# Mutating a nanobody against an archaeal oxidoreductase subunit

The target was the delta subunit of an archaeal 2-oxoglutarate oxidoreductase, or possibly one domain of it: MSLNQQTQVSTRGKKSFEVLVIKDRCKECSLCIELCPPKILERDSSYNRFGYRPTRVTDNSKCVGCRICEYACPEFAIFVKEVKQ

The starting binder was a nanobody of 122 residues: QVQLQESGGGLVQAGGSLRLSCAKSGRDSNIIFVGWFRQAPGKEREFVAAIMEIYGRRNYADSVKGRFTILRDKGMNTAYLQMNSLEPEDTAVYYCAALLEDPRTGRRSVFWGQGTQVTVSS

Backbone model:
Amino acid sequence: MSLNQQTQVSTRGKKSFEVLVIKDRCKECSLCIELCPPKILERDSSYNRFGYRPTRVTDNSKCVGCRICEYACPEFAIFVKEVKQ
Amino acid sequence: QVQLQESGGGLVQAGGSLRLSCAKSGRDSNIIFVGWFRQAPGKEREFVAAIMEIYGRRNYADSVKGRFTILRDKGMNTAYLQMNSLEPEDTAVYYCAALLEDPRTGRRSVFWGQGTQVTVSS
Repeated sequence: MSLNQQTQVSTRGKKSFEVLVIKDRCKECSLCIELCPPKILERDSSYNRFGYRPTRVTDNSKCVGCRICEYACPEFAIFVKEVKQ
Repeated sequence: QVQLQESGGGLVQAGGSLRLSCAKSGRDSNIIFVGWFRQAPGKEREFVAAIMEIYGRRNYADSVKGRFTILRDKGMNTAYLQMNSLEPEDTAVYYCAALLEDPRTGRRSVFWGQGTQVTVSS
């Protein structure tokens, strides 16, 4: 009865992170974009409610968890959470 | 105009120590954070350590935790990276970066130094 269901999760011990953006808080300063080492942040093509193009995340899987974007944002519009393995 | 200048790099044997310095000069500004990044030949720039001045928080890359310490000397407008137990894999150009705020306008900008070479021989 023990089925060998295949799990592709074999990277034990590797931490994963998710970058979250509160779009209506963002005022388009681009600090997080400039500072992000893996360059996974860019300006969205869409506008938020206040006429700014907020930051969007292109590839969460490359986030290294440094939290620089979170701490640099003067509007508290972006944060990083660790995703359970 | 604001300038960041790194110093303290060099050649060191594995297991040795170095202290890097990052000095800020020029226009008066508030330091929101200061940090260190590094880039080894053929690799992308990676985060090493940062201190968020106004939050009192220090973050380190997993690869340097317990070996590297970021320090701040507010009176000298200087940040340091104390690097202990160096390994050949730490060989890279080390860059200082700072997020600074203009006290008159509140505008924030990122500044980078030119880099200092650290070479760790086995």

The site comprised target L31, E34, L35, I68, Y71 and A72 in helices, and P37, K39, G65, C66, R67, C73 and P74 in loops. The nanobody, numbered sequentially here, met it with all three CDR loops and part of its framework. Every structure and every effect on binding below was computed from a prediction of the interface, not measured. Each step started from the best design so far and was compared with it.

## Step 1: F33M, M52W and V110N

Binder F33 in CDR1 packed against target L35 and I68, M52 in CDR2 against Y71, and V110 in CDR3 against E34 and L35. The triple mutant came out behind in the prediction and was dropped. It had no reliable pose, and no single mutation could be blamed.

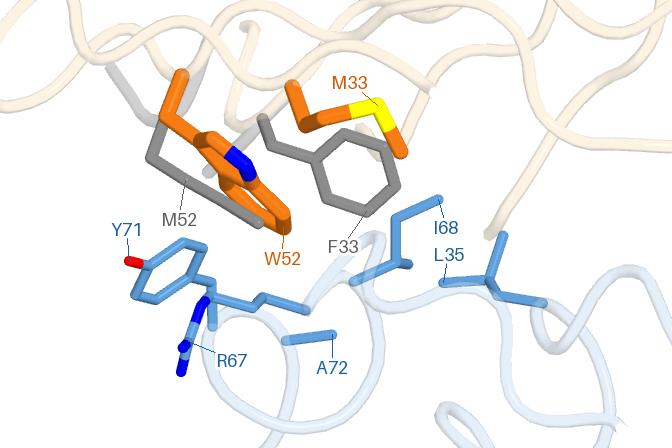
M52W and F33M near target L35, I68 and Y71, with old side chains gray, new ones orange and target residues blue. The close-ups each come from a single predicted structure, whose polar contacts are dashed; the discussion ignores those that don't recur across predictions.

## Step 2: M52I

This time binder M52, which lay against target Y71, was changed alone. Predicted affinity fell sharply, and methionine stayed. The complex could not be modelled with confidence. Isoleucine is also hydrophobic, but it branches next to the backbone and may have fitted poorly beside the tyrosine ring.

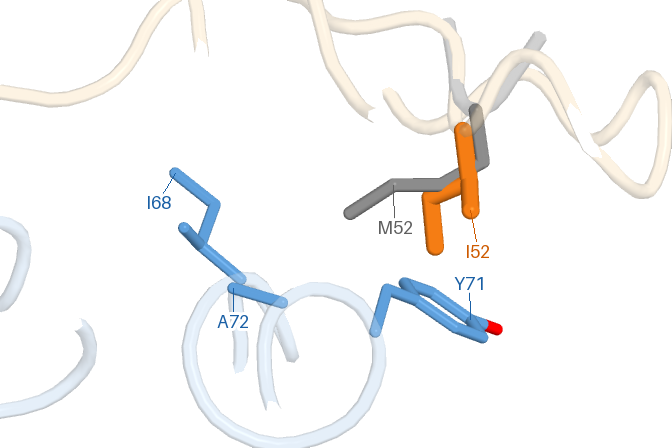
M52I near target I68, Y71 and A72.

## Step 3: F33W, Y55F and R57D

Binder F33 touched target L35 and I68. In CDR2, Y55 grazed target Y71 and F76, while R57 packed against Y71 and hydrogen-bonded to it. The combination was predicted to be strongly deleterious and was discarded. No dependable pose emerged, and the effects of a larger ring, a lost hydroxyl and a reversed charge could not be separated.

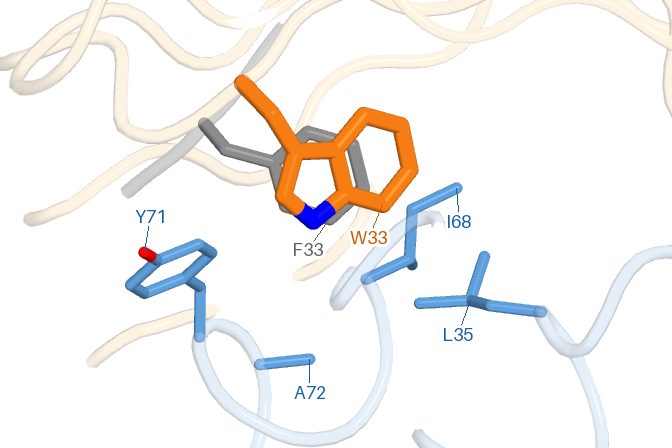
F33W near target L35, I68, Y71 and A72.

## Step 4: Y55I

Binder Y55 only brushed target Y71 and F76. Isoleucine was predicted to be neutral and was not adopted. The pose shifted and I55 packed against Y71, apparently a contact of little net value.

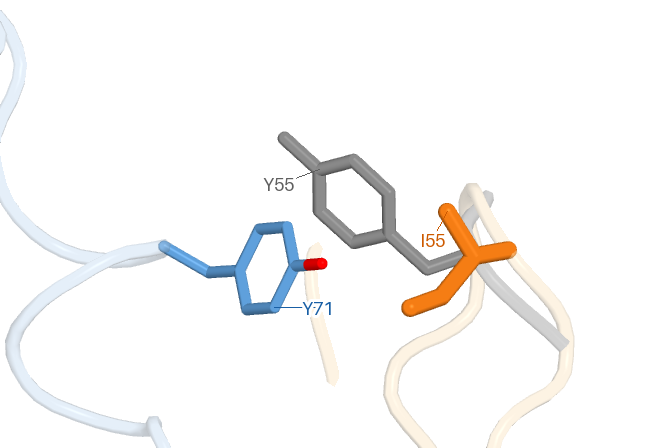
Y55I beside target Y71.

## Step 5: V110K

Binder V110 rested on target E34 and L35. With lysine, predicted affinity was lower, so valine remained. Although lysine could in principle pair with E34, no trustworthy pose was found. A charge may have been unwelcome against the nonpolar L35.

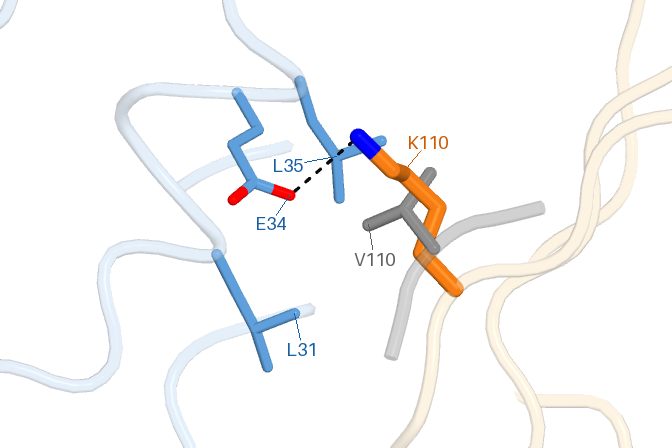
V110K near target L31, E34 and L35.

## Step 6: R108F

Binder R108 in CDR3 packed against target L31 and P74 and hydrogen-bonded to the backbone of A72. Phenylalanine was predicted to destabilize the complex greatly and was rejected. The pose became uncertain. A phenyl ring offers packing surface but cannot donate a hydrogen bond, which may have been the cost.

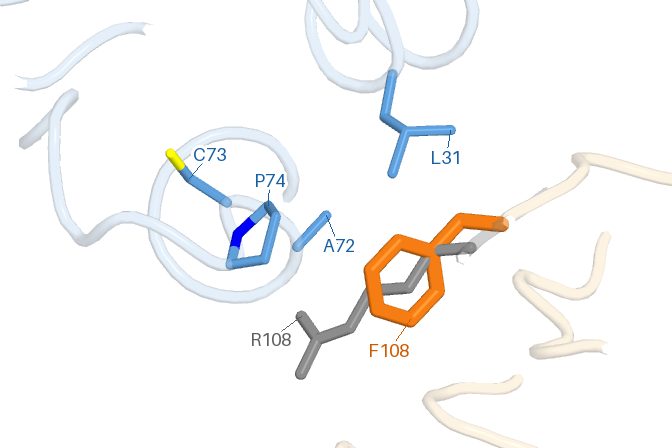
R108F near target L31, A72, C73 and P74.

## Step 7: F33Y, M52Y and V110F

These mutations placed aromatic residues where binder F33 met target L35 and I68, M52 met Y71, and V110 met E34 and L35. Predicted affinity fell, and the set was abandoned. The added bulk may have crowded the interface, but there was no firm pose to show where.

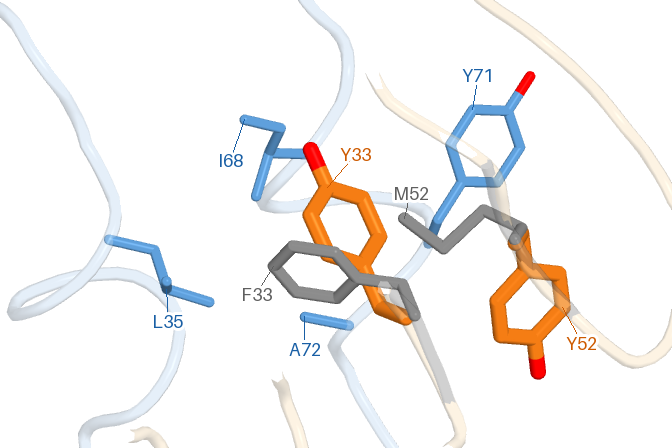
M52Y and F33Y near target L35, I68, Y71 and A72.

## Step 8: Y55D

Aspartate replaced binder Y55, which had only skimmed target Y71 and F76. Predicted affinity was essentially unchanged, and tyrosine was retained. D55 made no lasting contact, and the pose shifted. Binder I32 and L99 gained packing on target Y71, and R108 bonded to its backbone. Meanwhile binder F47 lost target I68, L99 lost L31, and V110 lost E34. These changes may have cancelled out, and position 55 itself seemed to matter little.

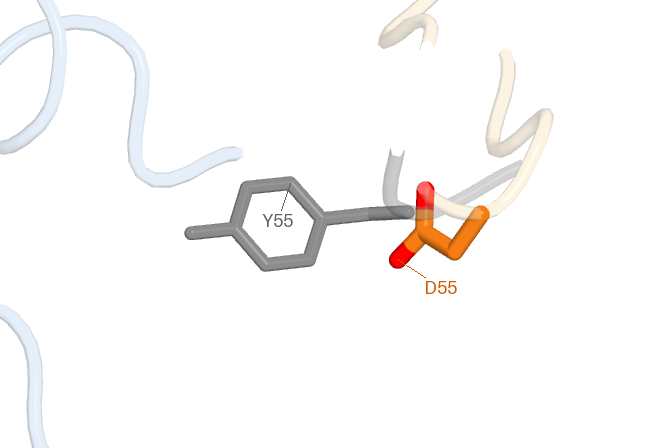
Y55D, with no target residue close enough to be drawn.

## Step 9: R108S

Serine replaced binder R108, which reached target L31, P74 and the A72 backbone. The variant came out far behind in the prediction and was set aside. It lacked a reliable pose. Serine can donate a hydrogen bond but is short, so this step and step 6 suggested that the position needed both reach and a donor.

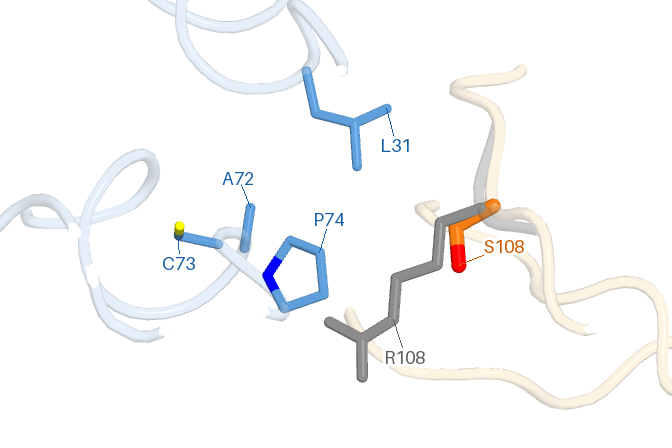
R108S near target L31, A72, C73 and P74.

## Step 10: V110L

Leucine added one carbon to binder V110, which sat against target E34 and L35. Predicted affinity rose, and this became the best design so far. L110 kept the same partners while the pose shifted. The backbone of binder framework residue R45 gained a hydrogen bond to target K39, and R108 gained one to the Y71 backbone. The longer aliphatic side chain probably seated the binder better against the helix.

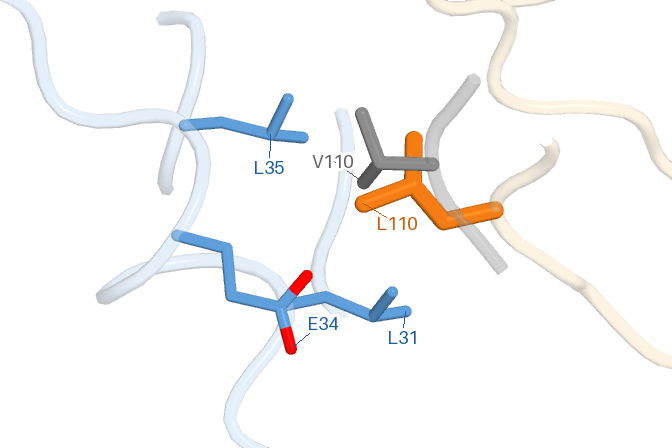
V110L near target L31, E34 and L35.

## Step 11: I54F

Binder I54 in CDR2 had no persistent contact with the target. Phenylalanine made no real difference to predicted affinity and was not kept. It found no steady partner either, so its ring probably added no useful packing.

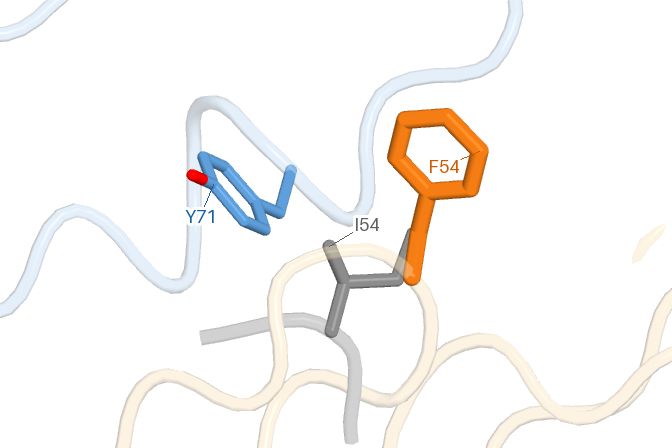
I54F near target Y71.

## Step 12: L99S

Binder L99 in CDR3 packed against target L31 and A72. Serine was predicted to be deleterious, and leucine stayed. S99 hydrogen-bonded to the target Y71 backbone, binder F33 moved from L35 to Y71 and A72, and R108 gained packing on Y71. Both hydrogen bonds gained in step 10 disappeared. The new contacts apparently did not make up for these losses and the missing leucine packing.

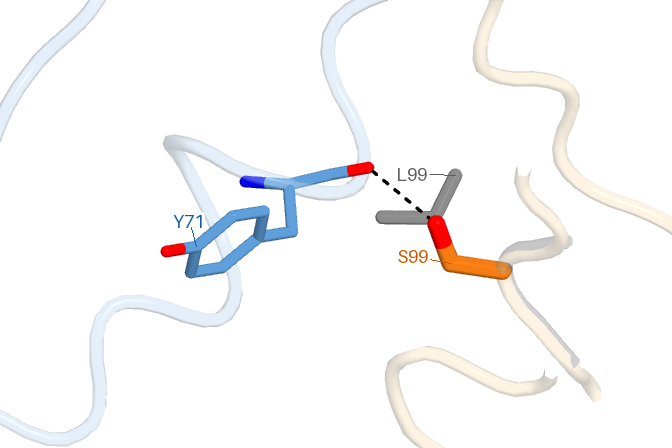
L99S beside target Y71.

## Step 13: F33Y, M52L and R104L

Binder F33 touched target L35 and I68, M52 by now touched both I68 and Y71, and R104 in CDR3 had no steady partner. The trio came out ahead in the prediction, and all three mutations were carried forward. Y33 and L52 kept their predecessors' partners, and L104 still made no lasting contact. The contacts did not explain the gain, and no one mutation could be credited. Tyrosine at 33, also present in step 7, was at least tolerated in this company.

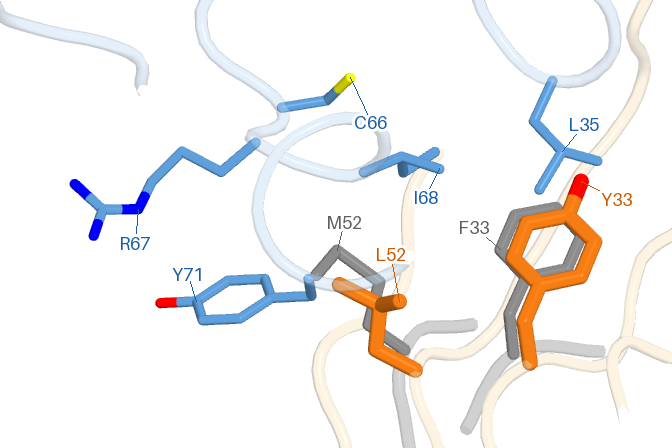
M52L and F33Y near target L35, I68 and Y71.

## Step 14: L99Y

Tyrosine replaced binder L99, which lay against target L31 and A72. Predicted affinity was much lower, and the mutation was discarded. In a different pose, Y99 packed against target C29, P74 and E75 and hydrogen-bonded to E75. The ring was probably too large for the original spot. Together with step 12, this pointed to a medium-sized nonpolar side chain.

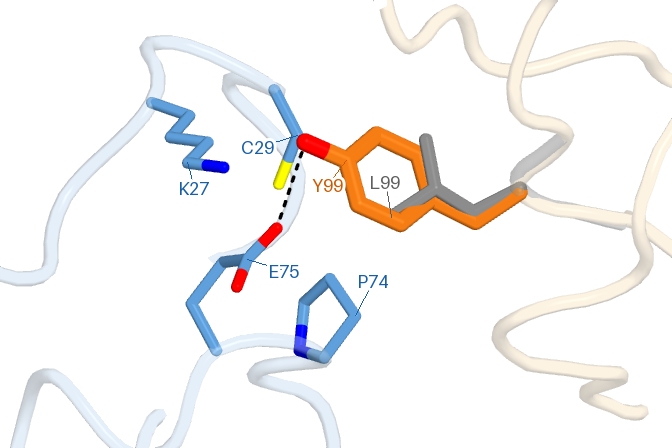
L99Y near target K27, C29, P74 and E75.

## Step 15: L52E

Binder L52 packed against target I68 and Y71. Glutamate was predicted to destabilize the complex, so leucine was retained. The binder took another pose, in which E52 touched Y71 but not I68. A carboxylate likely suited this hydrophobic patch poorly, although step 2 suggested that shape mattered too.

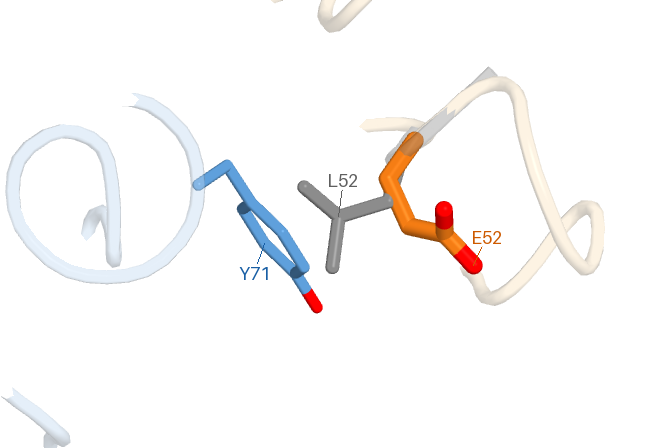
L52E beside target Y71.

## Step 16: L110F

Phenylalanine replaced binder L110, which rested on target E34 and L35. Predicted affinity dropped steeply, and the mutation was rejected. The binder sat differently, with F110 away from both partners and only grazing target I68. The spot seemed to have room for leucine but not for a rigid ring.

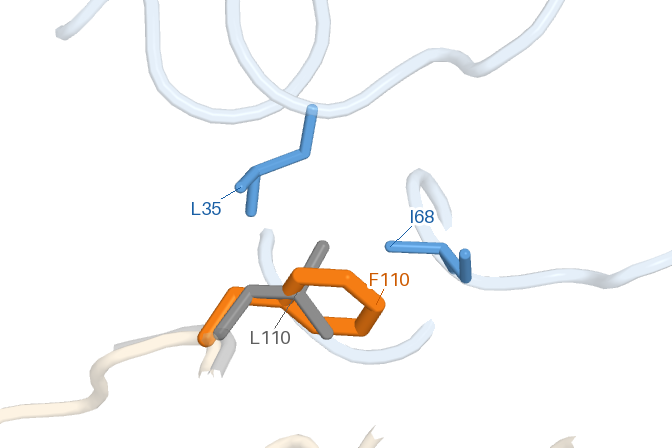
L110F near target L35 and I68.

## Step 17: L110P

Proline was next tried at binder L110, the partner of target E34 and L35. It was predicted to be highly deleterious and was not kept. No convincing pose was found. Proline has less reach than leucine and constrains the backbone, so it may have distorted CDR3 as well as losing packing.

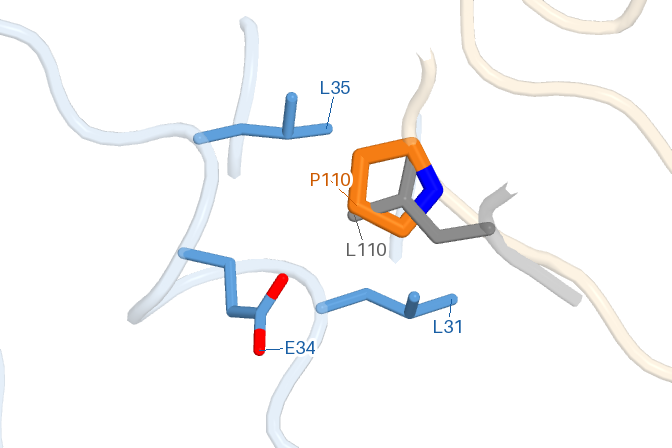
L110P near target L31, E34 and L35.

## Step 18: N30S

Binder N30 in CDR1 had no stable contact with the target. Serine was predicted to be beneficial, giving a new best design so far. S30 made no stable contact either, and binder R57 now lay close to target R67, a pairing of like charges that would normally be unfavorable. The contacts therefore did not account for the gain.

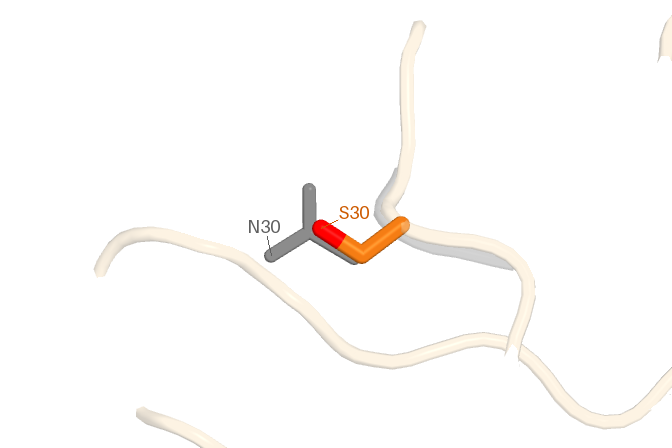
N30S, with no target residue close enough to be drawn.

## Step 19: I32V

Binder I32 in CDR1 touched target Y71 only lightly. With valine, one carbon smaller, predicted affinity fell a long way, and isoleucine stayed. V32 still grazed Y71, and binder F47 gained packing on target I68, neither of which explained the loss. I32 may have helped hold CDR1 in shape.

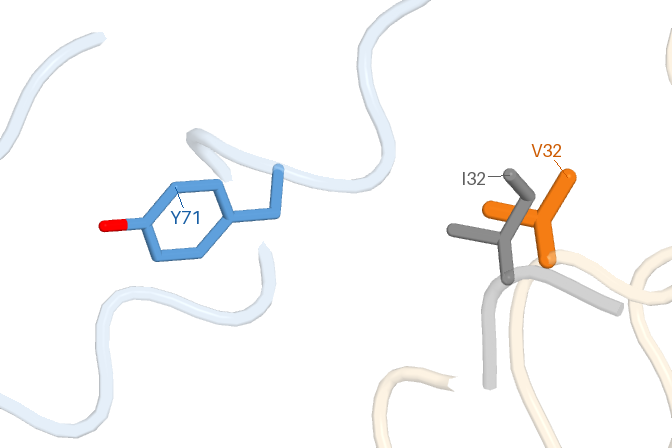
I32V beside target Y71.

## The final design

The best design overall came from step 18 and carried N30S, F33Y, M52L, R104L and V110L: QVQLQESGGGLVQAGGSLRLSCAKSGRDSSIIYVGWFRQAPGKEREFVAAILEIYGRRNYADSVKGRFTILRDKGMNTAYLQMNSLEPEDTAVYYCAALLEDPLTGRRSLFWGQGTQVTVSS

It came out far ahead of the starting nanobody in the prediction, although its modelled interface was only moderately confident.

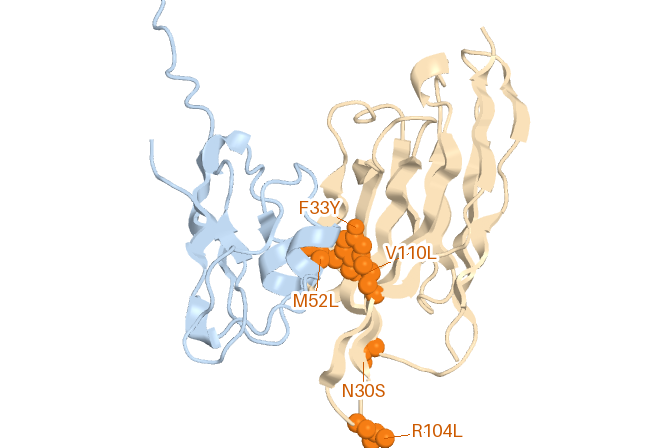
The final complex, with the target pale blue, the binder pale orange and side chains that differ from the start as orange spheres.

## What this target wants from a binder

The predictions favored well-fitted hydrophobic side chains on the target's helical surface. Leucine did best at binder position 110, against target E34 and L35, and at 99, against L31 and A72. Leucine at 52 covered target I68 and Y71, and tyrosine at 33 covered L35 and I68, although these two were adopted only as part of a group. Arginine was favored at binder 108, where it packed against target P74 and hydrogen-bonded to the backbone of Y71 and A72.

Binder framework residues completed the modelled interface but were never varied. F37 lay on target L35, F47 on P37 and N59 on C66, while E44 formed a salt bridge with K39 and the R45 backbone hydrogen-bonded to it. Binder positions 54 and 55 tolerated the substitutions tried. Serine at 30 and isoleucine at 32 were favored despite little or no direct contact.

The predictions argued against lysine, phenylalanine or proline at binder 110, serine or tyrosine at 99, isoleucine or glutamate at 52, phenylalanine or serine at 108, and valine at 32. At the packing positions, size and shape appeared to count as much as hydrophobicity.